Side-chain chemistry at an antibody interface with a Gimesia plasmid stabilization protein

How does an antibody grip a surface where acidic, basic and greasy side chains lie side by side? Covering a hydrophobic patch is favorable, but covering a charge costs it water, and something must compensate. That is the problem posed by the helices and strands of our target, a plasmid stabilization system protein from Gimesia.

The target sequence is: MTFRVELSRRAETDIKGIYSYIRKHGPADPNAWKNGLEQKLANLEQFPEACSLAPENDYTREEIRQALYGPFRIVFTIREQRVFVISIRHAARRFLQNDEIDKIK

The starting antibody Fv is: VH: QVQLQQSGPRLVRPSQTLSLTCAISGDSIDSLLIYWSWIRQSPSRGLEWLGRTNFRNRWGNDYAVSVKSRITVNPDTSRNQFTLQLNSVTPEDTALYYCARGSIVLRVFGIWGQGTLVTVSS VL: QSALTQPASVSGSPGQSITISCTGTSSDVEGLEYVSWYQQHPDKAPKVLLYEVDERPSGVSSRFSGSKSGNTASLTISGLQAEDQADYHCSSYVADFSTVFGGGTKLTVL

Folding the sequences together gives this model.
Amino acid sequence: MTFRVELSRRAETDIKGIYSYIRKHGPADPNAWKNGLEQKLANLEQFPEACSLAPENDYTREEIRQALYGPFRIVFTIREQRVFVISIRHAARRFLQNDEIDKIK
Amino acid sequence: QVQLQQSGPRLVRPSQTLSLTCAISGDSIDSLLIYWSWIRQSPSRGLEWLGRTNFRNRWGNDYAVSVKSRITVNPDTSRNQFTLQLNSVTPEDTALYYCARGSIVLRVFGIWGQGTLVTVSS
Amino acid sequence: QSALTQPASVSGSPGQSITISCTGTSSDVEGLEYVSWYQQHPDKAPKVLLYEVDERPSGVSSRFSGSKSGNTASLTISGLQAEDQADYHCSSYVADFSTVFGGGTKLTVL
């Protein structure tokens, strides 16, 4: 079955912030990063349930999964036939708290 | 090559609903990081962003405060297009209306439709 | 009042450099990090010149450059040419993810 990827406002803000960070500090090409991210997000439409459970599962009622894109975690949940992307975070950053996840939903 | 083709009436009477359509070629209405937007231009107010939609974002519909009570922007995935509906129009809504393709991450309108001049008068 | 203020008109002679300003007048403007500039010739749709303050899309002349300082973003056109005569608009996001445009600047090439 094919799923539909949806972005939360938090995820949009995260993508904007990471893009700007790479542009300022790279040597990496921010457009190449964005295009690779778009490909990774599109790939979640096929087999999102094969992605690992995220550490945030200890804090929420919903099953939270993650996919890795370089040093970044794509944190998402699956709702019916939709992949809801909660956040995109550098792996060294703290895990999301339950109240943050609830606000994003 | 992405192109936006507008259609809709050029004359609307006060109190009626203004409806415009923007057909997309070379891209898809369900693109992940794109906002599909309506912008209008008048001599008195210049360019004025009205609203946007993103089919893949449940929070992707946003509307300018000035028109929020009267506006709807709807995607149509079967026809690869999106629409503007502006209710209860007045002569103040007379303007040149554009649809535009906006990048979510770059916050820029890179591709614009040809424009539709809509006159609101009796 | 618009959240972005531009001069109503500017003028210059061929070969000169001119600068068009865009000043944020509200705390809602996100520090002008995401300012865009558009060129609009008569009876044409706007065309993007710059985004993210100073980034140029492919196909836009290097004569167009952008900068910002504090709450003012600037578009500079060097080597002014007759075809640069047009209206110029800035835009930025506001705090609620809506977009605002400046009032526009008419550039006359003398």
């Amino acid at each position: 079955m094919t799923f539909r990827v949806e972005l939360s406002r938090r995820a949009e803000t995260d993508i904007k912030g990471i893009y700007s960070y790479i542009r300022k500090h790279g040597p990496a090409d921010p457009n190449a990063w964005k295009n690779g991210l778009e490909q990774k997000l599109a790939n979640l439409e096929q087999f999102p349930e094969a992605c690992s459970l995220a550490p945030e599962n200890d804090y929420t009622r919903e099953e939270i999964r993650q996919a890795l894109y370089g040093p970044f975690r794509i944190v998402f949940t699956i709702r019916e036939q939709r992949v809801f992307v909660i956040s995109i975070r550098h792996a060294a950053r703290r895990f999301l708290q339950n109240d943050e996840i609830d606000k994003i939903k | 090559q992405v192109q936006l083709q507008q259609s809709g009436p050029r004359l609307v009477r006060p109190s009626q609903t203004l409806s415009l359509t923007c057909a997309i070629s070379g891209d898809s209405i369900d693109s992940l990081l794109i906002y599909w937007s309506w912008i209008r231009q008048s001599p008195s107010r210049g360019l004025e962003w009205l609203g946007r939609t993103n089919f893949r974002n449940r929070w992707g519909n946003d509307y300018a405060v000035s028109v929020k009570s009267r506006i709807t922007v709807n995607p149509d995935t079967s026809r690869n297009q999106f629409t503007l509906q502006l209710n209860s129009v007045t002569p103040e809504d007379t303007a040149l209306y554009y649809c535009a393709r906006g990048s979510i991450v770059l916050r820029v309108f890179g591709i614009w439709g040809q424009g539709t001049l809509v006159t609101v008068s009796s | 009042q618009s959240a972005l203020t531009q001069p109503a008109s500017v003028s210059g002679s061929p070969g000169q450099s001119i600068t068009i300003s865009c000043t944020g007048t509200s705390s809602d403007v996100e520090g002008l990090e995401y300012v865009s500039w558009y060129q609009q010739h008569p009876d044409k749709a706007p065309k993007v010149l710059l985004y993210e303050v100073d980034e140029r899309p492919s196909g836009v002349s290097s004569r167009f450059s952008g900068s910002k300082s504090g709450n003012t973003a600037s578009l500079t056109i060097s080597g002014l040419q007759a075809e640069d005569q047009a209206d110029y608009h800035c835009s930025s996001y506001v705090a609620d993810f809506s977009t605002v445009f400046g009032g526009g600047t008419k550039l006359t090439v003398l």

Every structure and outcome here is computed, and nothing has been measured in a laboratory. Binder residues carry HC or LC for the heavy or light chain, numbered sequentially along each, and unprefixed residues belong to the target. Each variant is built on the best design so far, the incumbent, and compared with it.

We begin in CDR-H2 with HC Arg56His, which is predicted to weaken binding. The arginine, although close to Arg4, forms a salt bridge with Glu45 and a hydrogen bond to the Val5 backbone. The variant cannot be placed reliably, but a shorter, mostly neutral histidine would plausibly miss both partners.

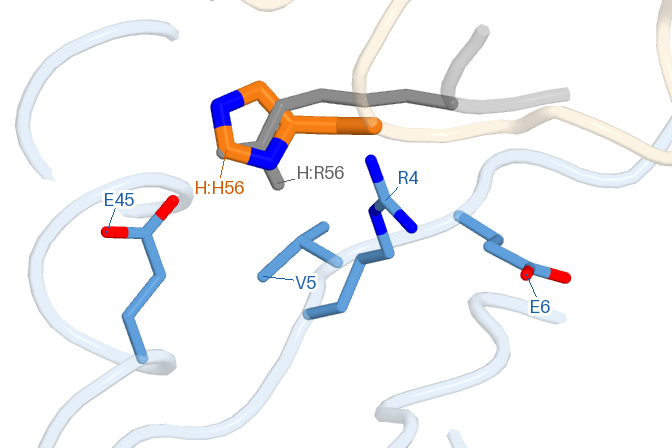
HC Arg56His, with the old side chain gray, the new one orange, and target Arg4, Val5, Glu6 and Glu45 blue. Only one of the repeated predictions is pictured each time, with dashes for its possible hydrogen bonds; only those that persist from model to model count as bonds in the text.

With HC Arg56Lys, predicted affinity is essentially unchanged. Lysine only grazes the arginine's partners, and LC Tyr34 loses its hydrogen bond to Ser20. New contacts, including a backbone hydrogen bond from HC Val105 to Lys16, may compensate. We keep the arginine.

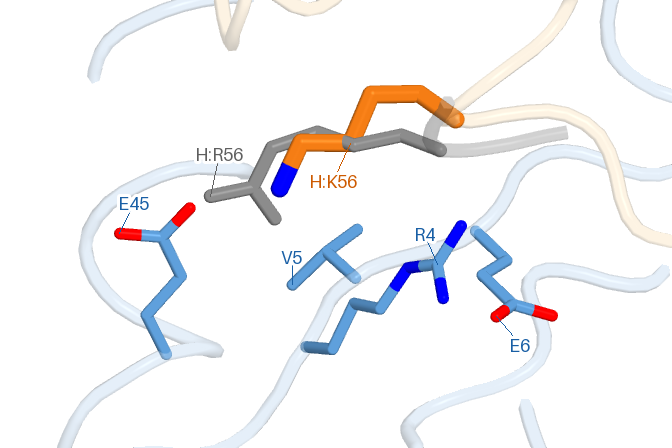
HC Arg56Lys beside target Arg4, Val5, Glu6 and Glu45.

Together, HC Tyr35Asn in CDR-H1 and HC Val105Tyr in CDR-H3 are predicted to destabilize the complex. The original tyrosine hydrogen-bonds to Glu12, and the valine rests against Lys34. Lost reach or added bulk could be responsible, but no dependable structure emerges, and we cannot separate the two.

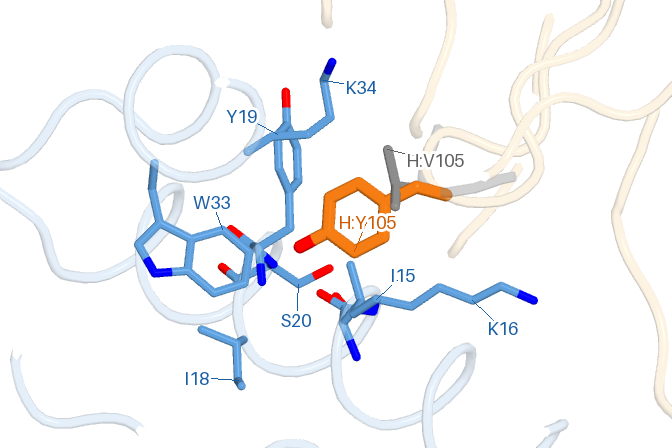
HC Val105Tyr overlaid on the incumbent's pose, near target Lys16, Tyr19 and Lys34.

In CDR-L2, LC Glu52Lys lowers predicted affinity. The glutamate lies against Arg23 in a salt bridge. The variant's placement is uncertain, though reversing the charge presumably turns attraction into repulsion.

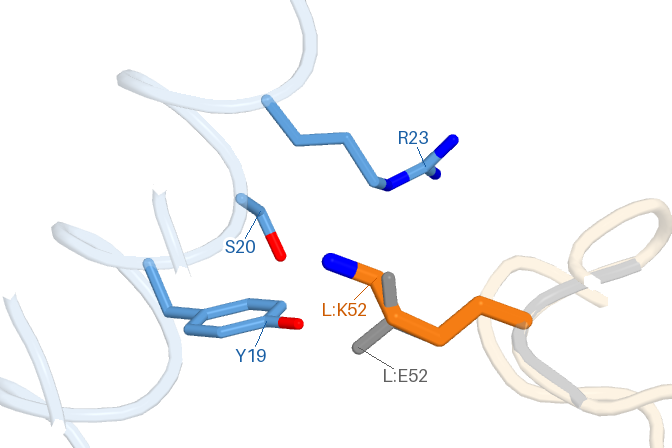
LC Glu52Lys overlaid on the incumbent's pose, near target Tyr19, Ser20 and Arg23.

Back in CDR-H2, HC Asn57Asp is predicted to weaken binding. Asparagine hydrogen-bonds to Glu12 and the Leu7 backbone. Without a trustworthy new pose, we can only infer that aspartate suffers from lacking the amide donor and bringing negative charge toward Glu12.

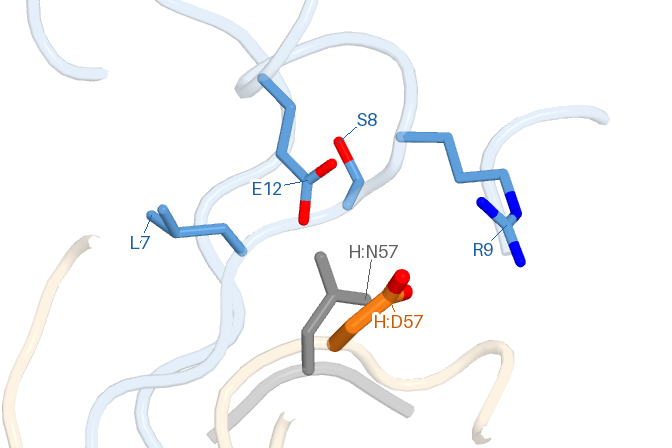
HC Asn57Asp beside target Leu7, Ser8, Arg9 and Glu12.

Two residues along, HC Trp59Ser makes predicted affinity rise sharply. Both side chains touch Arg9, so the difference appears around them. HC Phe55 gains a backbone hydrogen bond to Arg4, HC Arg58 pairs backbone to backbone with Leu7, and some close approaches between positive charges disappear. Removing the bulky indole may let the loop settle against the target's strand. This variant becomes the incumbent.

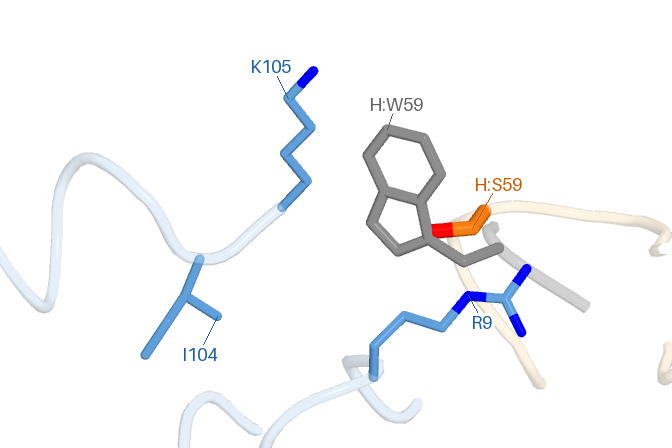
HC Trp59Ser with target Arg9, Ile104 and Lys105.

On this background we revisit HC Arg56Lys, and it is predicted to destabilize the complex. Lysine keeps the Glu45 salt bridge but loses the arginine's hydrogen bonds to the Val5 and Leu7 backbones, and HC Arg58 also releases Leu7. A swap tolerated earlier may cost more now that there is backbone pairing to disturb.

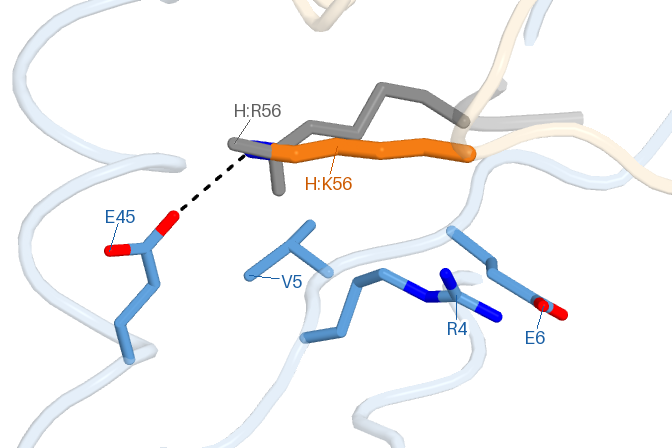
HC Arg56Lys on the new background, beside target Arg4, Val5, Glu6 and Glu45.

HC Ile29Thr, in CDR-H1, is predicted to strengthen binding. Neither residue touches the target consistently, so direct contacts do not explain it. Nearby, HC Ser31 gains a hydrogen bond to Glu38 and HC Leu33 meets Ile15 and Lys34, while HC Asp30 and HC Phe55 let go of Arg4. Perhaps the loop shifts toward the helices. We carry the threonine forward.

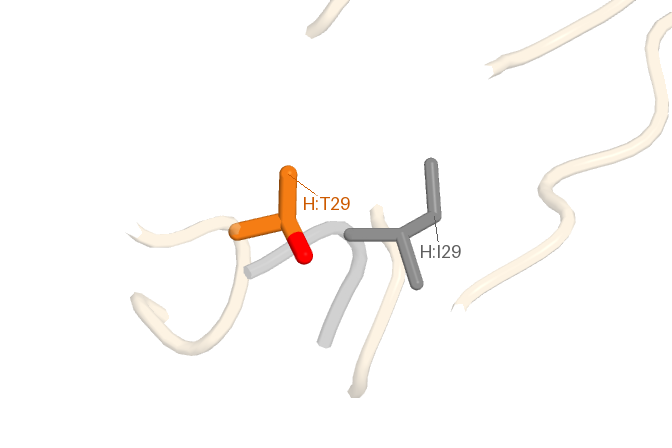
HC Ile29Thr, with no target residue close enough to draw.

When HC Val105Asp is combined with LC Tyr34Phe in CDR-L1, predicted affinity falls. The valine nestles against Tyr19 and Lys34 and hydrogen-bonds through its backbone to Lys16, whereas aspartate merely brushes Lys16. The phenylalanine loses the tyrosine's contact with Lys16, and LC Glu52 loses its salt bridge there. Either replacement could be loosening the hold on that lysine.

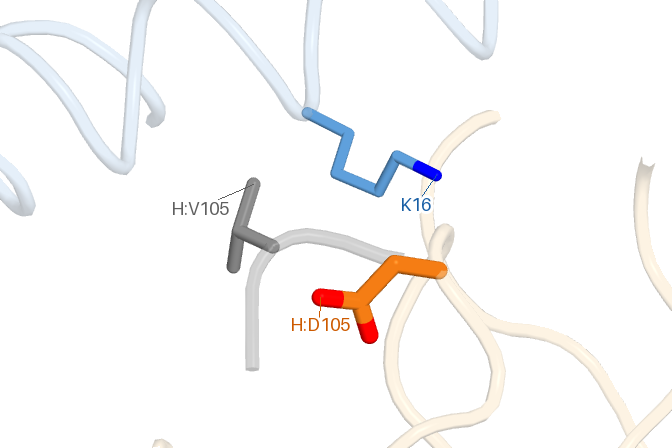
HC Val105Asp near target Lys16, with the incumbent overlaid on the variant's pose.

The pair HC Ser31Lys and LC Tyr51Asp is predicted to stabilize the complex. In CDR-H1, lysine lies against Glu38 where serine made a hydrogen bond. In the light-chain framework, a tyrosine that scarcely reaches Arg23 gives way to an aspartate that forms a salt bridge with it. That charge pairing is an appealing explanation, but neither replacement is tested alone. Both enter the incumbent.

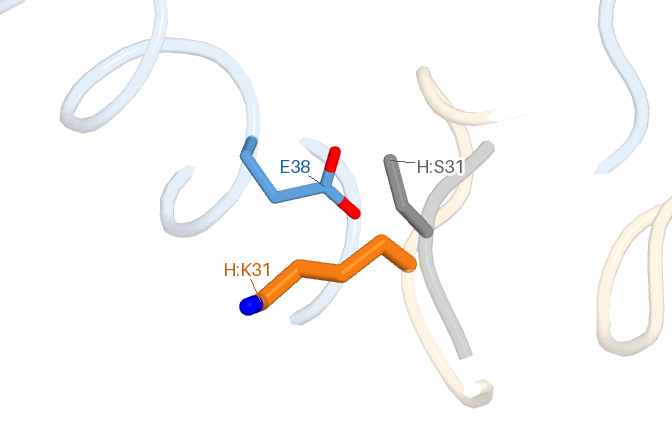
HC Ser31Lys beside target Glu38.

With HC Leu32Asp, predicted affinity falls steeply. This CDR-H1 leucine sits against Val5 and Leu41, while its backbone hydrogen-bonds to Glu38. The variant yields no reliable arrangement, but pushing a carboxylate into a hydrophobic patch beside a glutamate is likely to be costly.

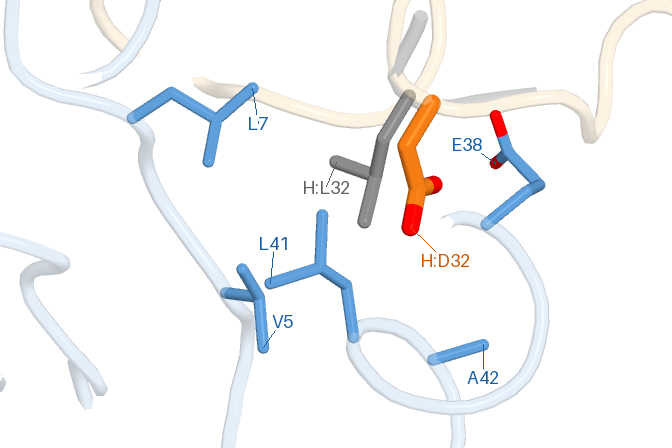
HC Leu32Asp overlaid on the incumbent's pose, near target Val5, Leu7, Glu38 and Leu41.

HC Lys31Ser with HC Val105Asp is predicted to weaken binding greatly. Serine regains its hydrogen bond to Glu38, and aspartate stays against Tyr19 and Lys34, even forming a salt bridge with the latter. Yet Lys16 loses both its hydrogen bond to this residue's backbone and its salt bridge to LC Glu52. Both variants containing this aspartate fare worse, hinting at a cost for burying its charge, though neither isolates it.

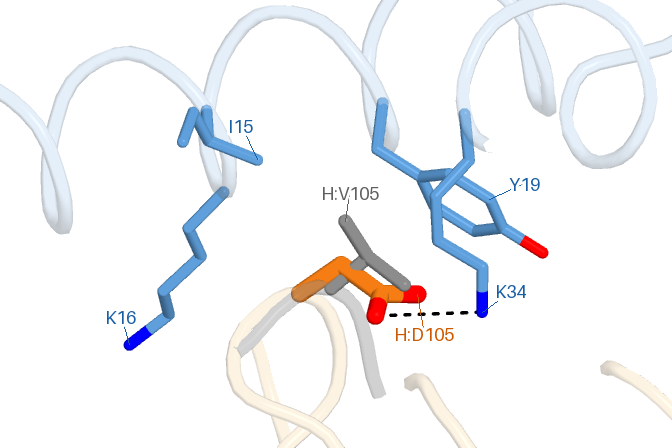
HC Val105Asp among target Ile15, Lys16, Tyr19 and Lys34.

Next, HC Leu32Thr is predicted to destabilize the complex. Threonine retains Leu41 and the backbone bond to Glu38, but touches Leu7 in place of Val5. Taken with the aspartate result, this suggests that the patch prefers a larger, fully nonpolar side chain.

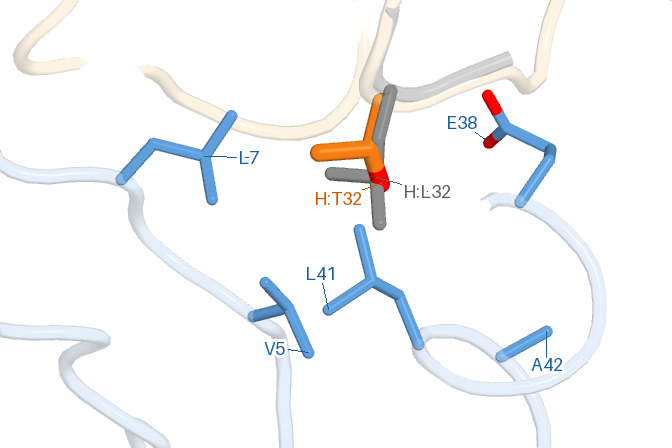
HC Leu32Thr among target Val5, Leu7, Glu38 and Leu41.

HC Asn57Pro brings predicted affinity down. In the incumbent, the asparagine now leans on Glu6, while proline finds no lasting partner. Its ring may also constrain a loop that runs alongside the target's strand.

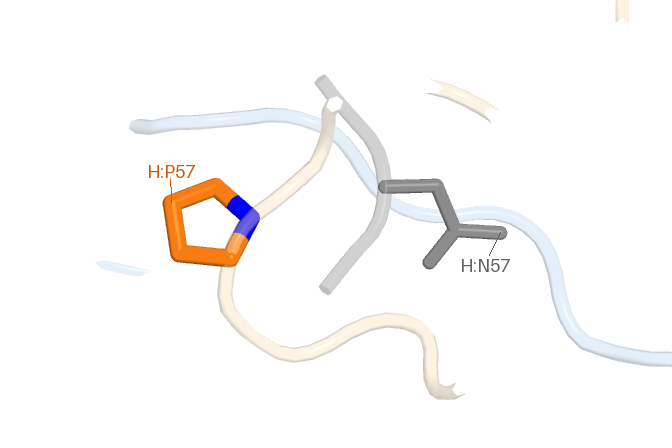
HC Asn57Pro, with the incumbent overlaid on the variant's pose and no target residue near enough to draw.

Combining HC Arg107Leu in CDR-H3 with LC Glu55Asp in CDR-L2 is predicted to weaken binding. Leucine hardly reaches Lys16, against which the arginine lies. The glutamate bridges to both Arg23 and Lys24, but aspartate holds only Arg23. Shorter reach could matter at either position.

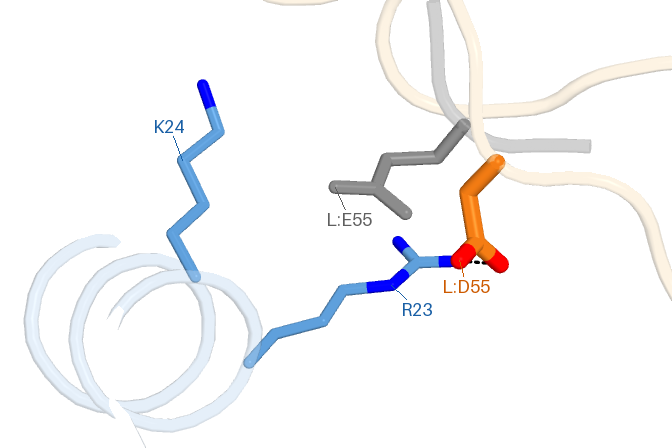
LC Glu55Asp beside target Arg23 and Lys24.

For HC Arg52Leu with HC Arg107Lys, predicted affinity drops. Leucine in CDR-H2 removes a positive charge near Arg9, but also gives up a salt bridge to Glu12. The new lysine keeps little of the arginine's contact with Lys16. These losses seem to outweigh any relief from repulsion, though their shares are unknown.

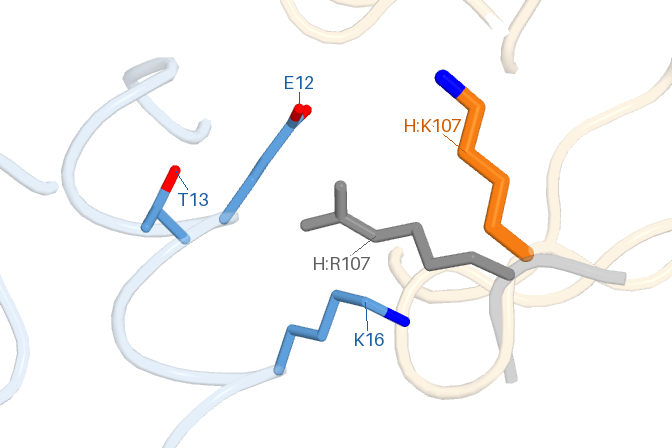
HC Arg107Lys near target Glu12, Thr13 and Lys16.

LC Glu52Arg is predicted to destabilize the complex severely. The glutamate now forms salt bridges with Lys16 and Arg23 and hydrogen-bonds to Ser20. Arginine preserves that hydrogen bond but loses the bridges and sets a positive charge beside Arg23 and Lys24. As with lysine here, charge is the likely cause.

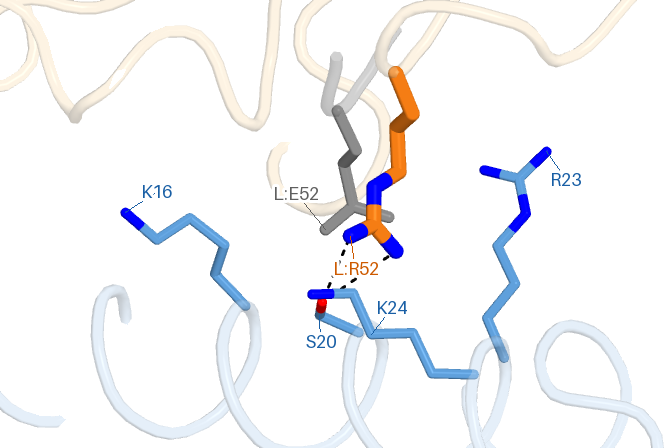
LC Glu52Arg among target Lys16, Ser20, Arg23 and Lys24.

The best design overall therefore carries HC Ile29Thr, HC Ser31Lys, HC Trp59Ser and LC Tyr51Asp. Its interface is modelled with confidence, and its predicted binding is far stronger than that of the start.

Its sequence is: VH: QVQLQQSGPRLVRPSQTLSLTCAISGDSTDKLLIYWSWIRQSPSRGLEWLGRTNFRNRSGNDYAVSVKSRITVNPDTSRNQFTLQLNSVTPEDTALYYCARGSIVLRVFGIWGQGTLVTVSS VL: QSALTQPASVSGSPGQSITISCTGTSSDVEGLEYVSWYQQHPDKAPKVLLDEVDERPSGVSSRFSGSKSGNTASLTISGLQAEDQADYHCSSYVADFSTVFGGGTKLTVL

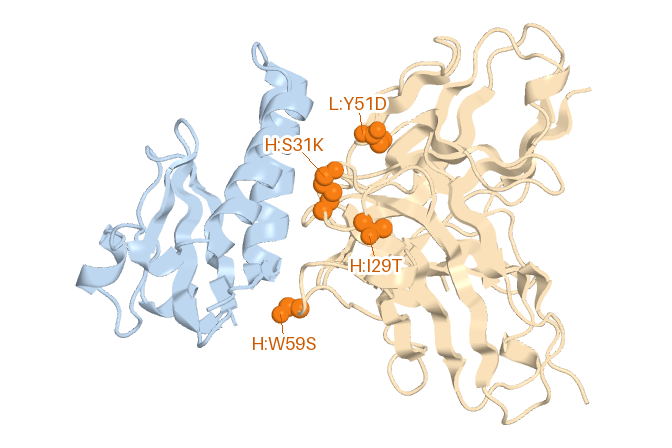
The final complex, with the target pale blue, the binder pale orange, and side chains that differ from the start as orange spheres.

So what does this target want? Facing Lys16, Arg23 and Lys24, the predictions favor acidic side chains, most clearly LC Glu52, with support from paired replacements for LC Asp51 and LC Glu55. Against Val5 and Leu41, they favor the nonpolar bulk of HC Leu32. In CDR-H2, they favor the long HC Arg56 reaching Glu45, the neutral amide of HC Asn57, and the small HC Ser59. Behind the contact surface, they prefer threonine to isoleucine at HC position 29.

More tentatively, they favor keeping HC Arg52 against Glu12, the compact HC Val105 against Tyr19 and Lys34, and HC Arg107 alongside Lys16. They argue against positive charge facing the basic helix, polar groups on the hydrophobic patch, tryptophan at HC position 59, and aspartate or proline at HC position 57.